The target is the B5 domain of the phenylalanine--tRNA ligase beta subunit from Nitrobacter winogradskyi: PEDRVIDFPLSEIKRLAAIDVPLVEVRRILGHLGFMVAGSGPVVKVAIPTWRTDVQGKADLVEEIVRIVGVDKVPM

The starting binder is a nanobody (VHH): EVKLVESGGGLVQPGGSLRLSCAASGSGVIIEIMGWYRQTPGKQRDLVADISIGGSAAYGDSVKGRFTISRDNTKNTVYLQMNSLKPEDTAVYYCYGLSNFDRFYWGQGTQVTVSS

Folding the sequences together gives this model.
């Protein structure tokens, strides 16, 4: 089976999580989690690995991004 | 079915240059975005560069200013000019493409080694 590809408007991150994440960081985070990101416009294409059946839509991608951003920004 | 065939990898000294090519072949499928990821042993793969059919390019932070991506739409071929190469650029470089049918395709990878 092929990876699922969805449209991911980068504005969804701000809409759902009220944070600004640059595309470079979106690509870094999702890439390290096993997703593929293609494109550089306001809507990018994201390939979801076949083993990530828990990721079905845009909100799930935002959750993945927020989880990593939160870890990176934990204050001491 | 789309096939991506990479070429141009190899061994080069620091400060040197290489040019990678990747040709897409198949049954007339339009490849909307073409580009390159690279993978260093022990690390996740990182975006090097990609370019849309309209010519809009994006680069990874570590290669910006040193690498240039271009494409020839009549040949469905993407090129990566890599200048000022550094040891940290050593990786397997994978061509990828996204078709107008929302399918990702991957090349087999080509080794680039930057070492004195």

The site spans target strand residues D3 to D7, M36 to A38, K45 and A47, along with loop residues P1, E2, G39 and S40 and a helix bearing V24, R27, R28, G31 and H32. All structures and outcomes here are predictions, and nothing has been measured.

Numbering runs sequentially along each chain and follows no antibody scheme. Residues belong to the binder unless marked as the target's, and each round is compared with the best design so far.

What does D50H/D102V do? It removes acids from CDR2 and CDR3 of the starting design, which has no reliable placement on the target.

Result: The pair is predicted to be harmful and is dropped. The variant cannot be placed reliably either, so contacts offer no explanation.

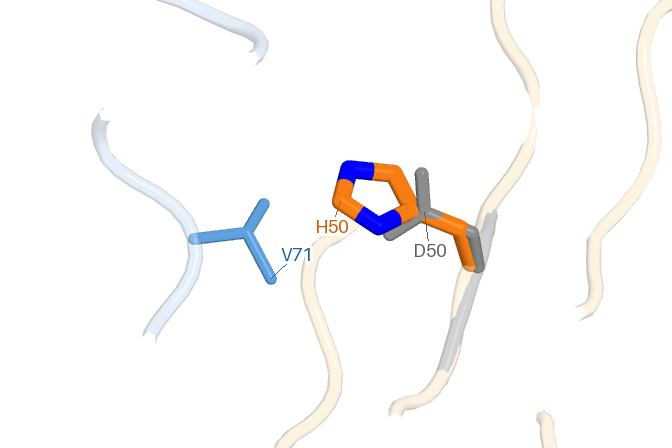
D50H near target V71, with the old binder laid onto the new pose; close-ups show old side chains in gray, new ones in orange and target residues in blue. Here and below, any dashes link polar atoms that lie close in one sampled model; the description keeps to bonds found in a majority of the models.

What if two CDR3 side chains shrink, in L98V/F104A? Neither L98 nor F104 has a dependable contact to begin with.

Result: This is predicted to be very helpful, and both mutations are kept. The binder now takes a defined position, with V98 against target V5 and K45 and the A104 backbone hydrogen bonded to that of target D3. Smaller side chains may let CDR3 approach the strand closely enough to pair with it, though this round cannot divide the credit.

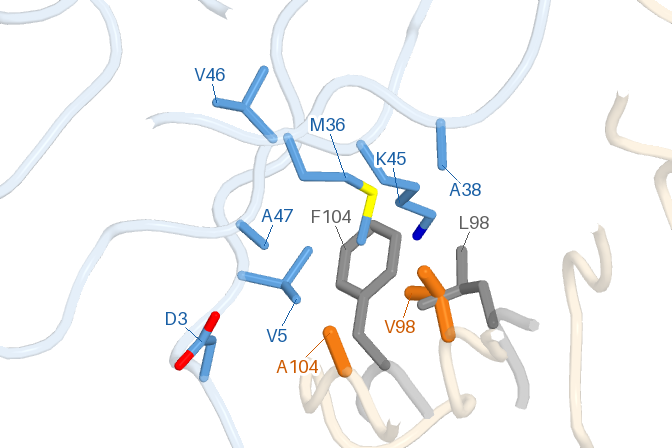
L98V/F104A with target D3, V5, M36, A38, K45 and A47.

How does A57I/D102Q fare? In CDR2, A57 grazes target S40. In CDR3, D102 shares a backbone hydrogen bond with target V5 and lies near the acid of target D7.

Result: The pair is predicted to be helpful and carries forward. Q102 keeps the backbone bond, rests on target V5 and hydrogen bonds to target D7 and K45. I57 still only grazes target S40, and D50 stops packing against target A38. Trading charge repulsion for hydrogen bonds is a plausible reason, although neither mutation is tested alone.

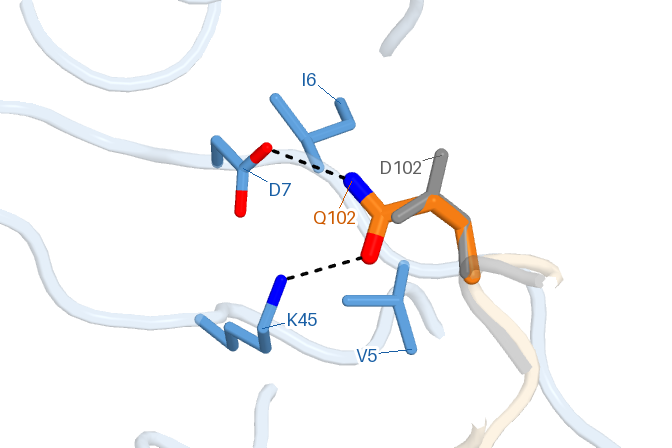
D102Q with target V5, I6, D7 and K45.

What comes of Q102P/Y105L in CDR3? Q102 engages target V5, D7 and K45, while Y105 lies against target E2.

Result: The change is predicted to be very harmful. A backbone bond to target V5 survives, but P102 has none of glutamine's side-chain contacts, and L105 finds no lasting partner. A104 loses its bond to target D3 and framework Q44 leaves target H32, although E32 gains packing with target K45. Proline's rigid ring may distort the loop as well as removing a polar group.

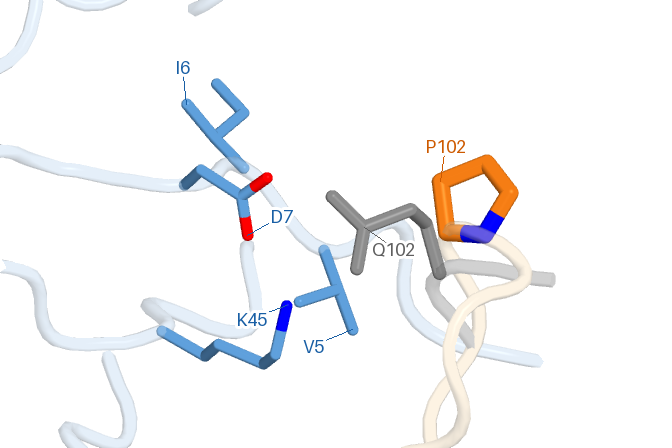
Q102P beside target V5, D7 and K45.

What about I33H/A58V? I33 in CDR1 sits against target A38 and K45, and A58 in CDR2 only brushes target R27 and S40.

Result: Predicted to be harmless but no improvement, the pair is left behind. H33 retains only target A38, and Y96 loses its contact with that residue. Meanwhile V58 meets target S40, D50 regains target A38 and W106 hydrogen bonds to target D3. The gains and losses may cancel.

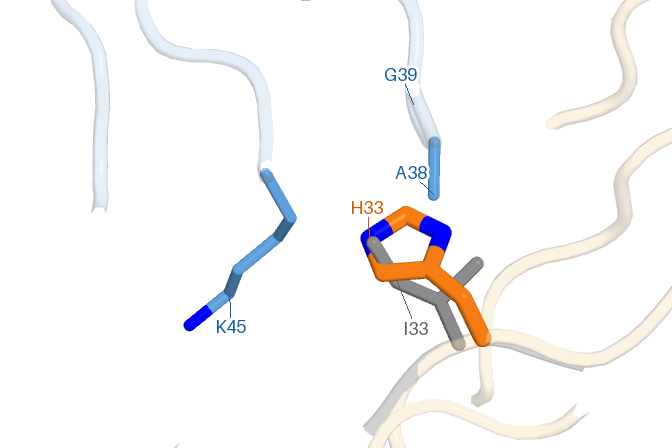
I33H with target A38, G39 and K45.

What happens with the longer side chains of I33M/V98L? I33 contacts target A38 and K45, and V98 contacts target V5 and K45.

Result: Together they are predicted to be very harmful. M33 touches target A38 and G39, L98 keeps valine's partners, and Q102 loses its hydrogen bond to target K45. With both 33 and 102 letting go of that lysine, a poorer fit around it is a possible cause.

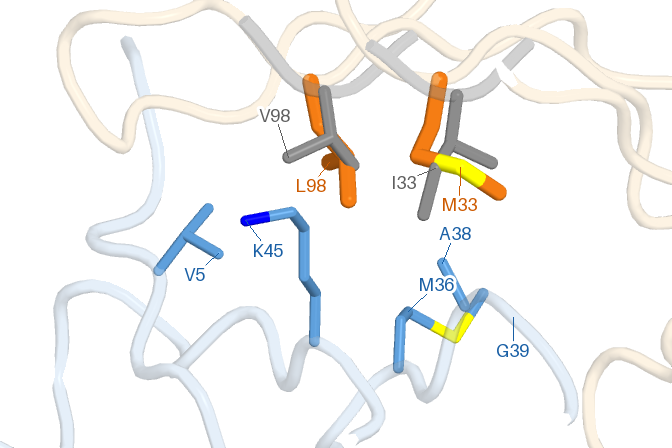
I33M/V98L among target V5, M36, A38, G39 and K45.

How does I30T affect the design? This CDR1 isoleucine makes no consistent contact with the target.

Result: The mutation is predicted to be harmless, with little change either way, and is not adopted. T30 also lacks a steady partner, which probably explains why its polarity is tolerated.

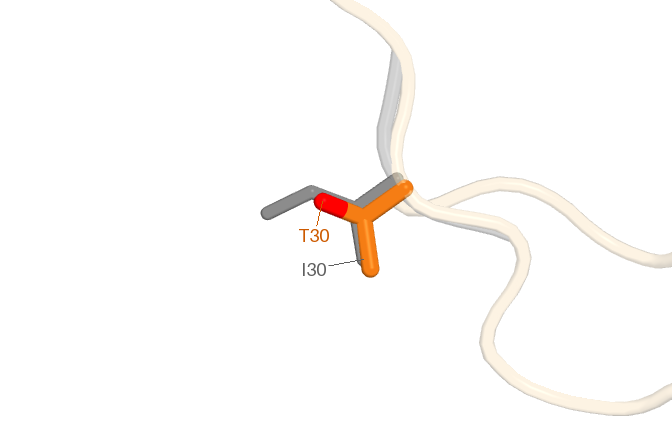
I30T, with no target residue near enough to draw.

What follows from D50S/V98M? D50 hydrogen bonds to the backbone of target G39, while V98 rests on target V5 and K45.

Result: This combination is predicted to be very harmful, and the binder can no longer be placed with confidence. Serine may be too short to reach the target backbone, or methionine too long for the space at 98, or both.

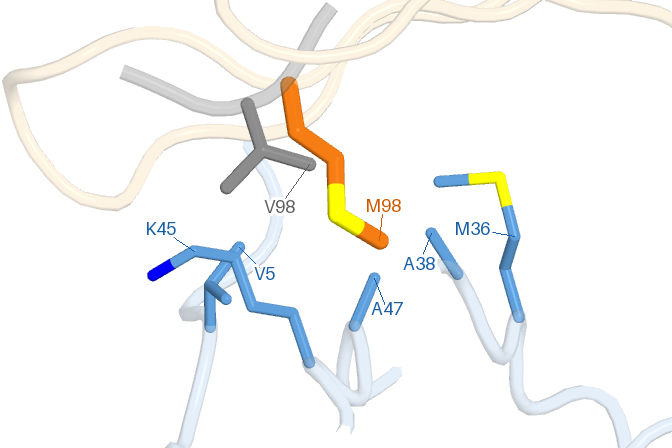
V98M with target V5, M36, A38, K45 and A47.

What do two CDR3 valines, Q102V/R103V, bring? Q102 bonds to target V5, D7 and K45, and R103 lies against target E2 and forms a salt bridge with it.

Result: They are predicted to be very harmful, leaving no trustworthy pose. Valine's side chain can form neither hydrogen bonds nor salt bridges, so it probably suits this charged stretch of the target poorly.

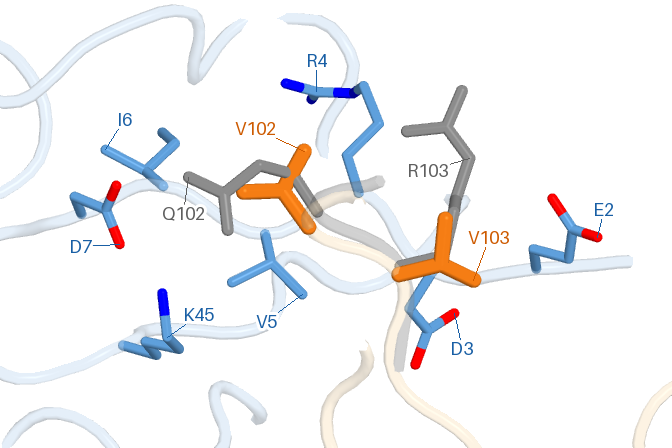
Q102V/R103V along target E2 to D7, with target K45.

Where does A104H/Y105N lead? A104 pairs with target D3 through the backbone, and Y105 leans on target E2.

Result: It is predicted to be very harmful. H104 hydrogen bonds to target D3 and presses on target V5 and A47, but the backbone pairing is gone and N105 has no stable contact. V98 leaves target V5, and Q44 leaves target H32. CDR1 gains some packing, but its E32 now sits near the like charge of target D7. These scattered changes suggest that the whole binder shifts, perhaps to accommodate the histidine ring.

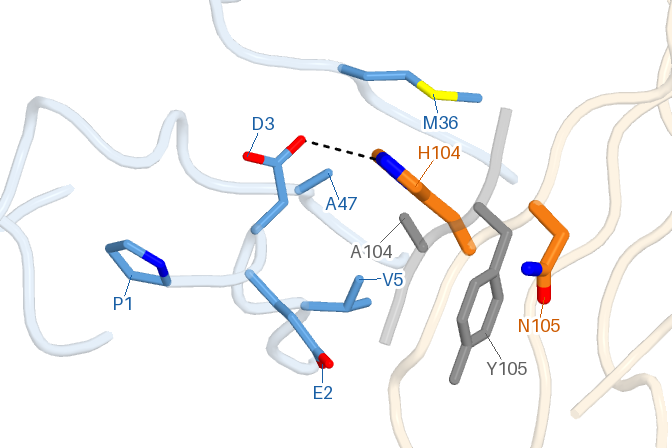
A104H/Y105N with target E2, D3, V5, M36 and A47.

What is the effect of G54D/A104F? G54 in CDR2 has no regular target partner, and A104 holds the backbone bond to target D3.

Result: The two are predicted to be harmful. F104 spreads over target V5, M36, A38 and A47, D50 gains a salt bridge to target R27, and D54 stays unengaged. However, the backbone bonds at 102 and 104 disappear, V98 loses target V5 and Y105 loses target E2. The ring seems to gain its packing by prying CDR3 off the strand.

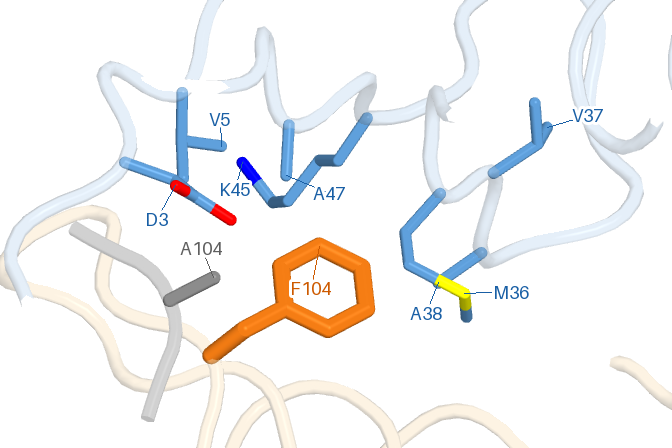
A104F among target D3, V5, M36, A38 and A47.

And A104Y on its own? The alanine's contact is again its backbone bond to target D3.

Result: Tyrosine is predicted to be harmful. It touches target D3, V5 and A47 and hydrogen bonds to the first, yet backbone pairing at 102 and 104 is lost, as is the packing of V98 on target V5 and R103 on target E2. This single mutation supports the inference that bulk at 104 costs more than its new contacts return.

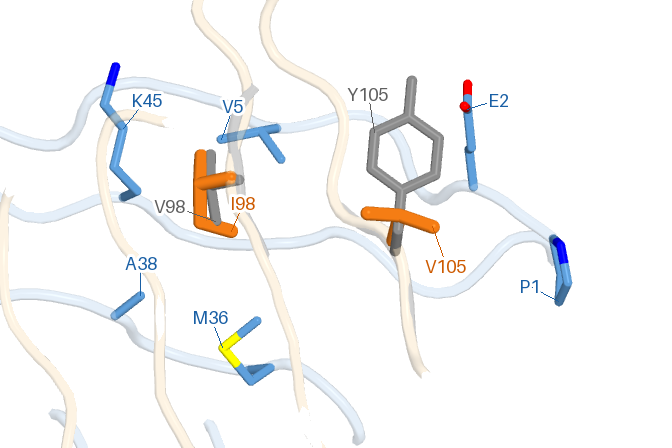
V98I/Y105V with target E2, V5, A38 and K45.

That A104Y round comes just after another on the same design, so what does the earlier one, V98I/Y105V, do? V98 touches target V5 and K45, and Y105 touches target E2.

Result: The pair is predicted to be harmless, bringing no clear gain, and is not kept. I98 adds target A38 to valine's partners and V105 still reaches target E2, while R103 loses its salt bridge. Isoleucine branches next to the backbone as valine does, which may suit this spot better than leucine or methionine, though each is tried alongside another mutation.

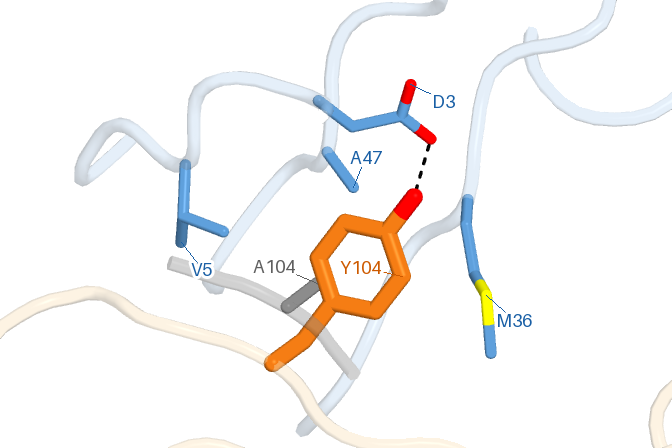
A104Y with target D3, V5, M36 and A47.

What does the charge reversal E32R do? E32 in CDR1 forms a salt bridge with target K45.

Result: This one mutation is predicted to be very harmful. R32 holds no steady contact. The likely reason is that it gives up the salt bridge and brings a positive charge toward the target lysine.

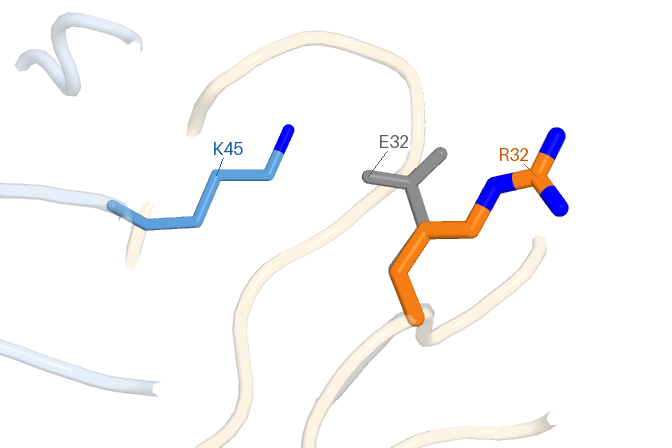
E32R with target K45.

How does Y105N fare alone? The CDR3 tyrosine lies against target E2.

Result: It is predicted to be helpful and joins the best design so far. N105 still rests on target E2, and R103 loses its salt bridge there, so the contacts do not explain the gain. The outcome does suggest that the trouble with A104H/Y105N lies in the histidine or in the combination.

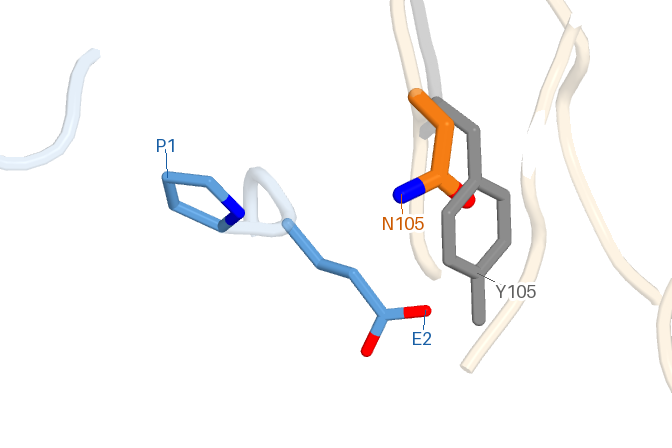
Y105N beside target P1 and E2.

What happens to CDR2 with D50F/A58N? D50 bonds to the backbone of target G39, and A58 lightly touches target R27 and S40.

Result: The pair is predicted to be very harmful, and no dependable placement remains. Phenylalanine cannot replace aspartate's hydrogen bond and may crowd the interface, though N58 could contribute.

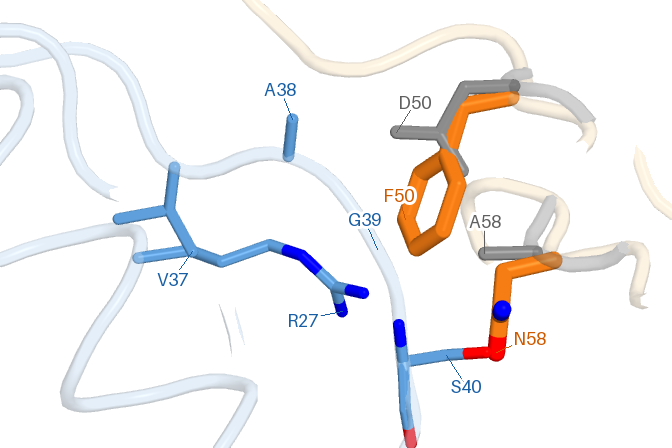
D50F/A58N laid onto the earlier design's pose, near target R27, G39 and S40.

What about E32G/Y96L? E32 pairs with the charge of target K45, and Y96 in CDR3 covers target M36 and A38.

Result: These mutations are predicted to be very harmful. G32 has no lasting contact and L96 only skims target A38, although framework R45 gains packing with target M36 and D50 with target A38. The lost salt bridge and the lost aromatic surface are both plausible causes.

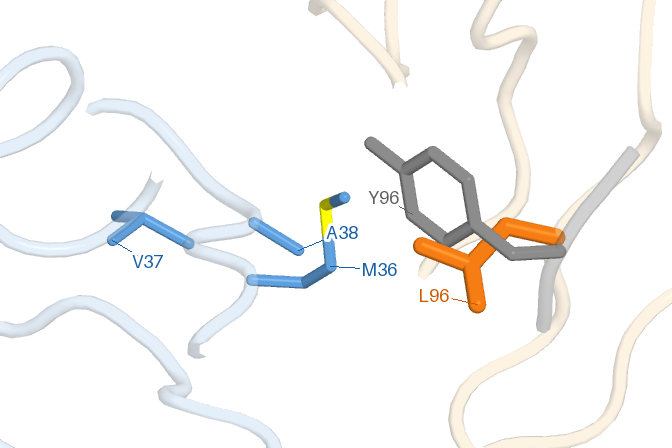
Y96L with target M36, V37 and A38.

How does D50Q/A58L turn out? As before, D50 bonds to the backbone of target G39, and A58 sits at the fringe of target R27 and S40.

Result: It is predicted to be very harmful, with the binder's position again uncertain. Glutamine can form hydrogen bonds, so aspartate's length or charge may matter, but an effect of L58 cannot be excluded.

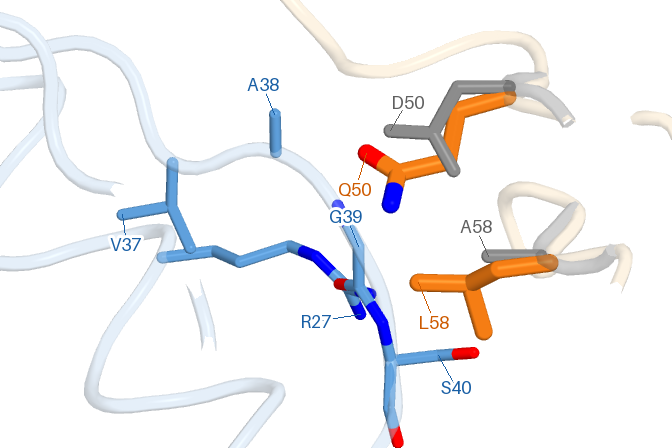
D50Q/A58L laid onto the earlier design's pose, near target R27, G39 and S40.

The best design overall carries A57I/L98V/D102Q/F104A/Y105N: EVKLVESGGGLVQPGGSLRLSCAASGSGVIIEIMGWYRQTPGKQRDLVADISIGGSIAYGDSVKGRFTISRDNTKNTVYLQMNSLKPEDTAVYYCYGVSNFQRANWGQGTQVTVSS

It is predicted to be far better than the start, with moderate confidence in the modelled interface.

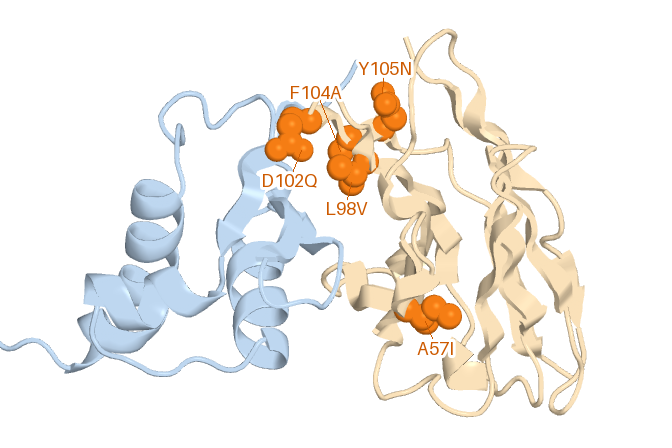
The final complex, with the target in pale blue, the binder in pale orange and side chains that differ from the start as orange spheres.

Against this target, the predictions favor a CDR3 that pairs backbone to backbone with target V5 and D3, through positions 102 and 104. That goes with a small alanine at 104, valine or isoleucine at 98, and a neutral glutamine at 102 that can bond to both target D7 and K45. R103 and N105 rest on target E2, where asparagine is preferred to tyrosine and a salt bridge appears dispensable.

The predictions also favor an acid at 32 facing target K45, I33 and Y96 over target A38, and aspartate at 50 for the backbone of target G39, although 33, 50 and 96 are never changed alone. The framework completes the modelled interface, with Y37 and W106 on target M36 and Q44 and L47 on the target helix. The choices to avoid are large rings at 104, even when they add contacts, and arginine at 32. On the less direct evidence of paired mutations, so are replacements for D50, proline or valine at 102, and leucine or methionine at 98.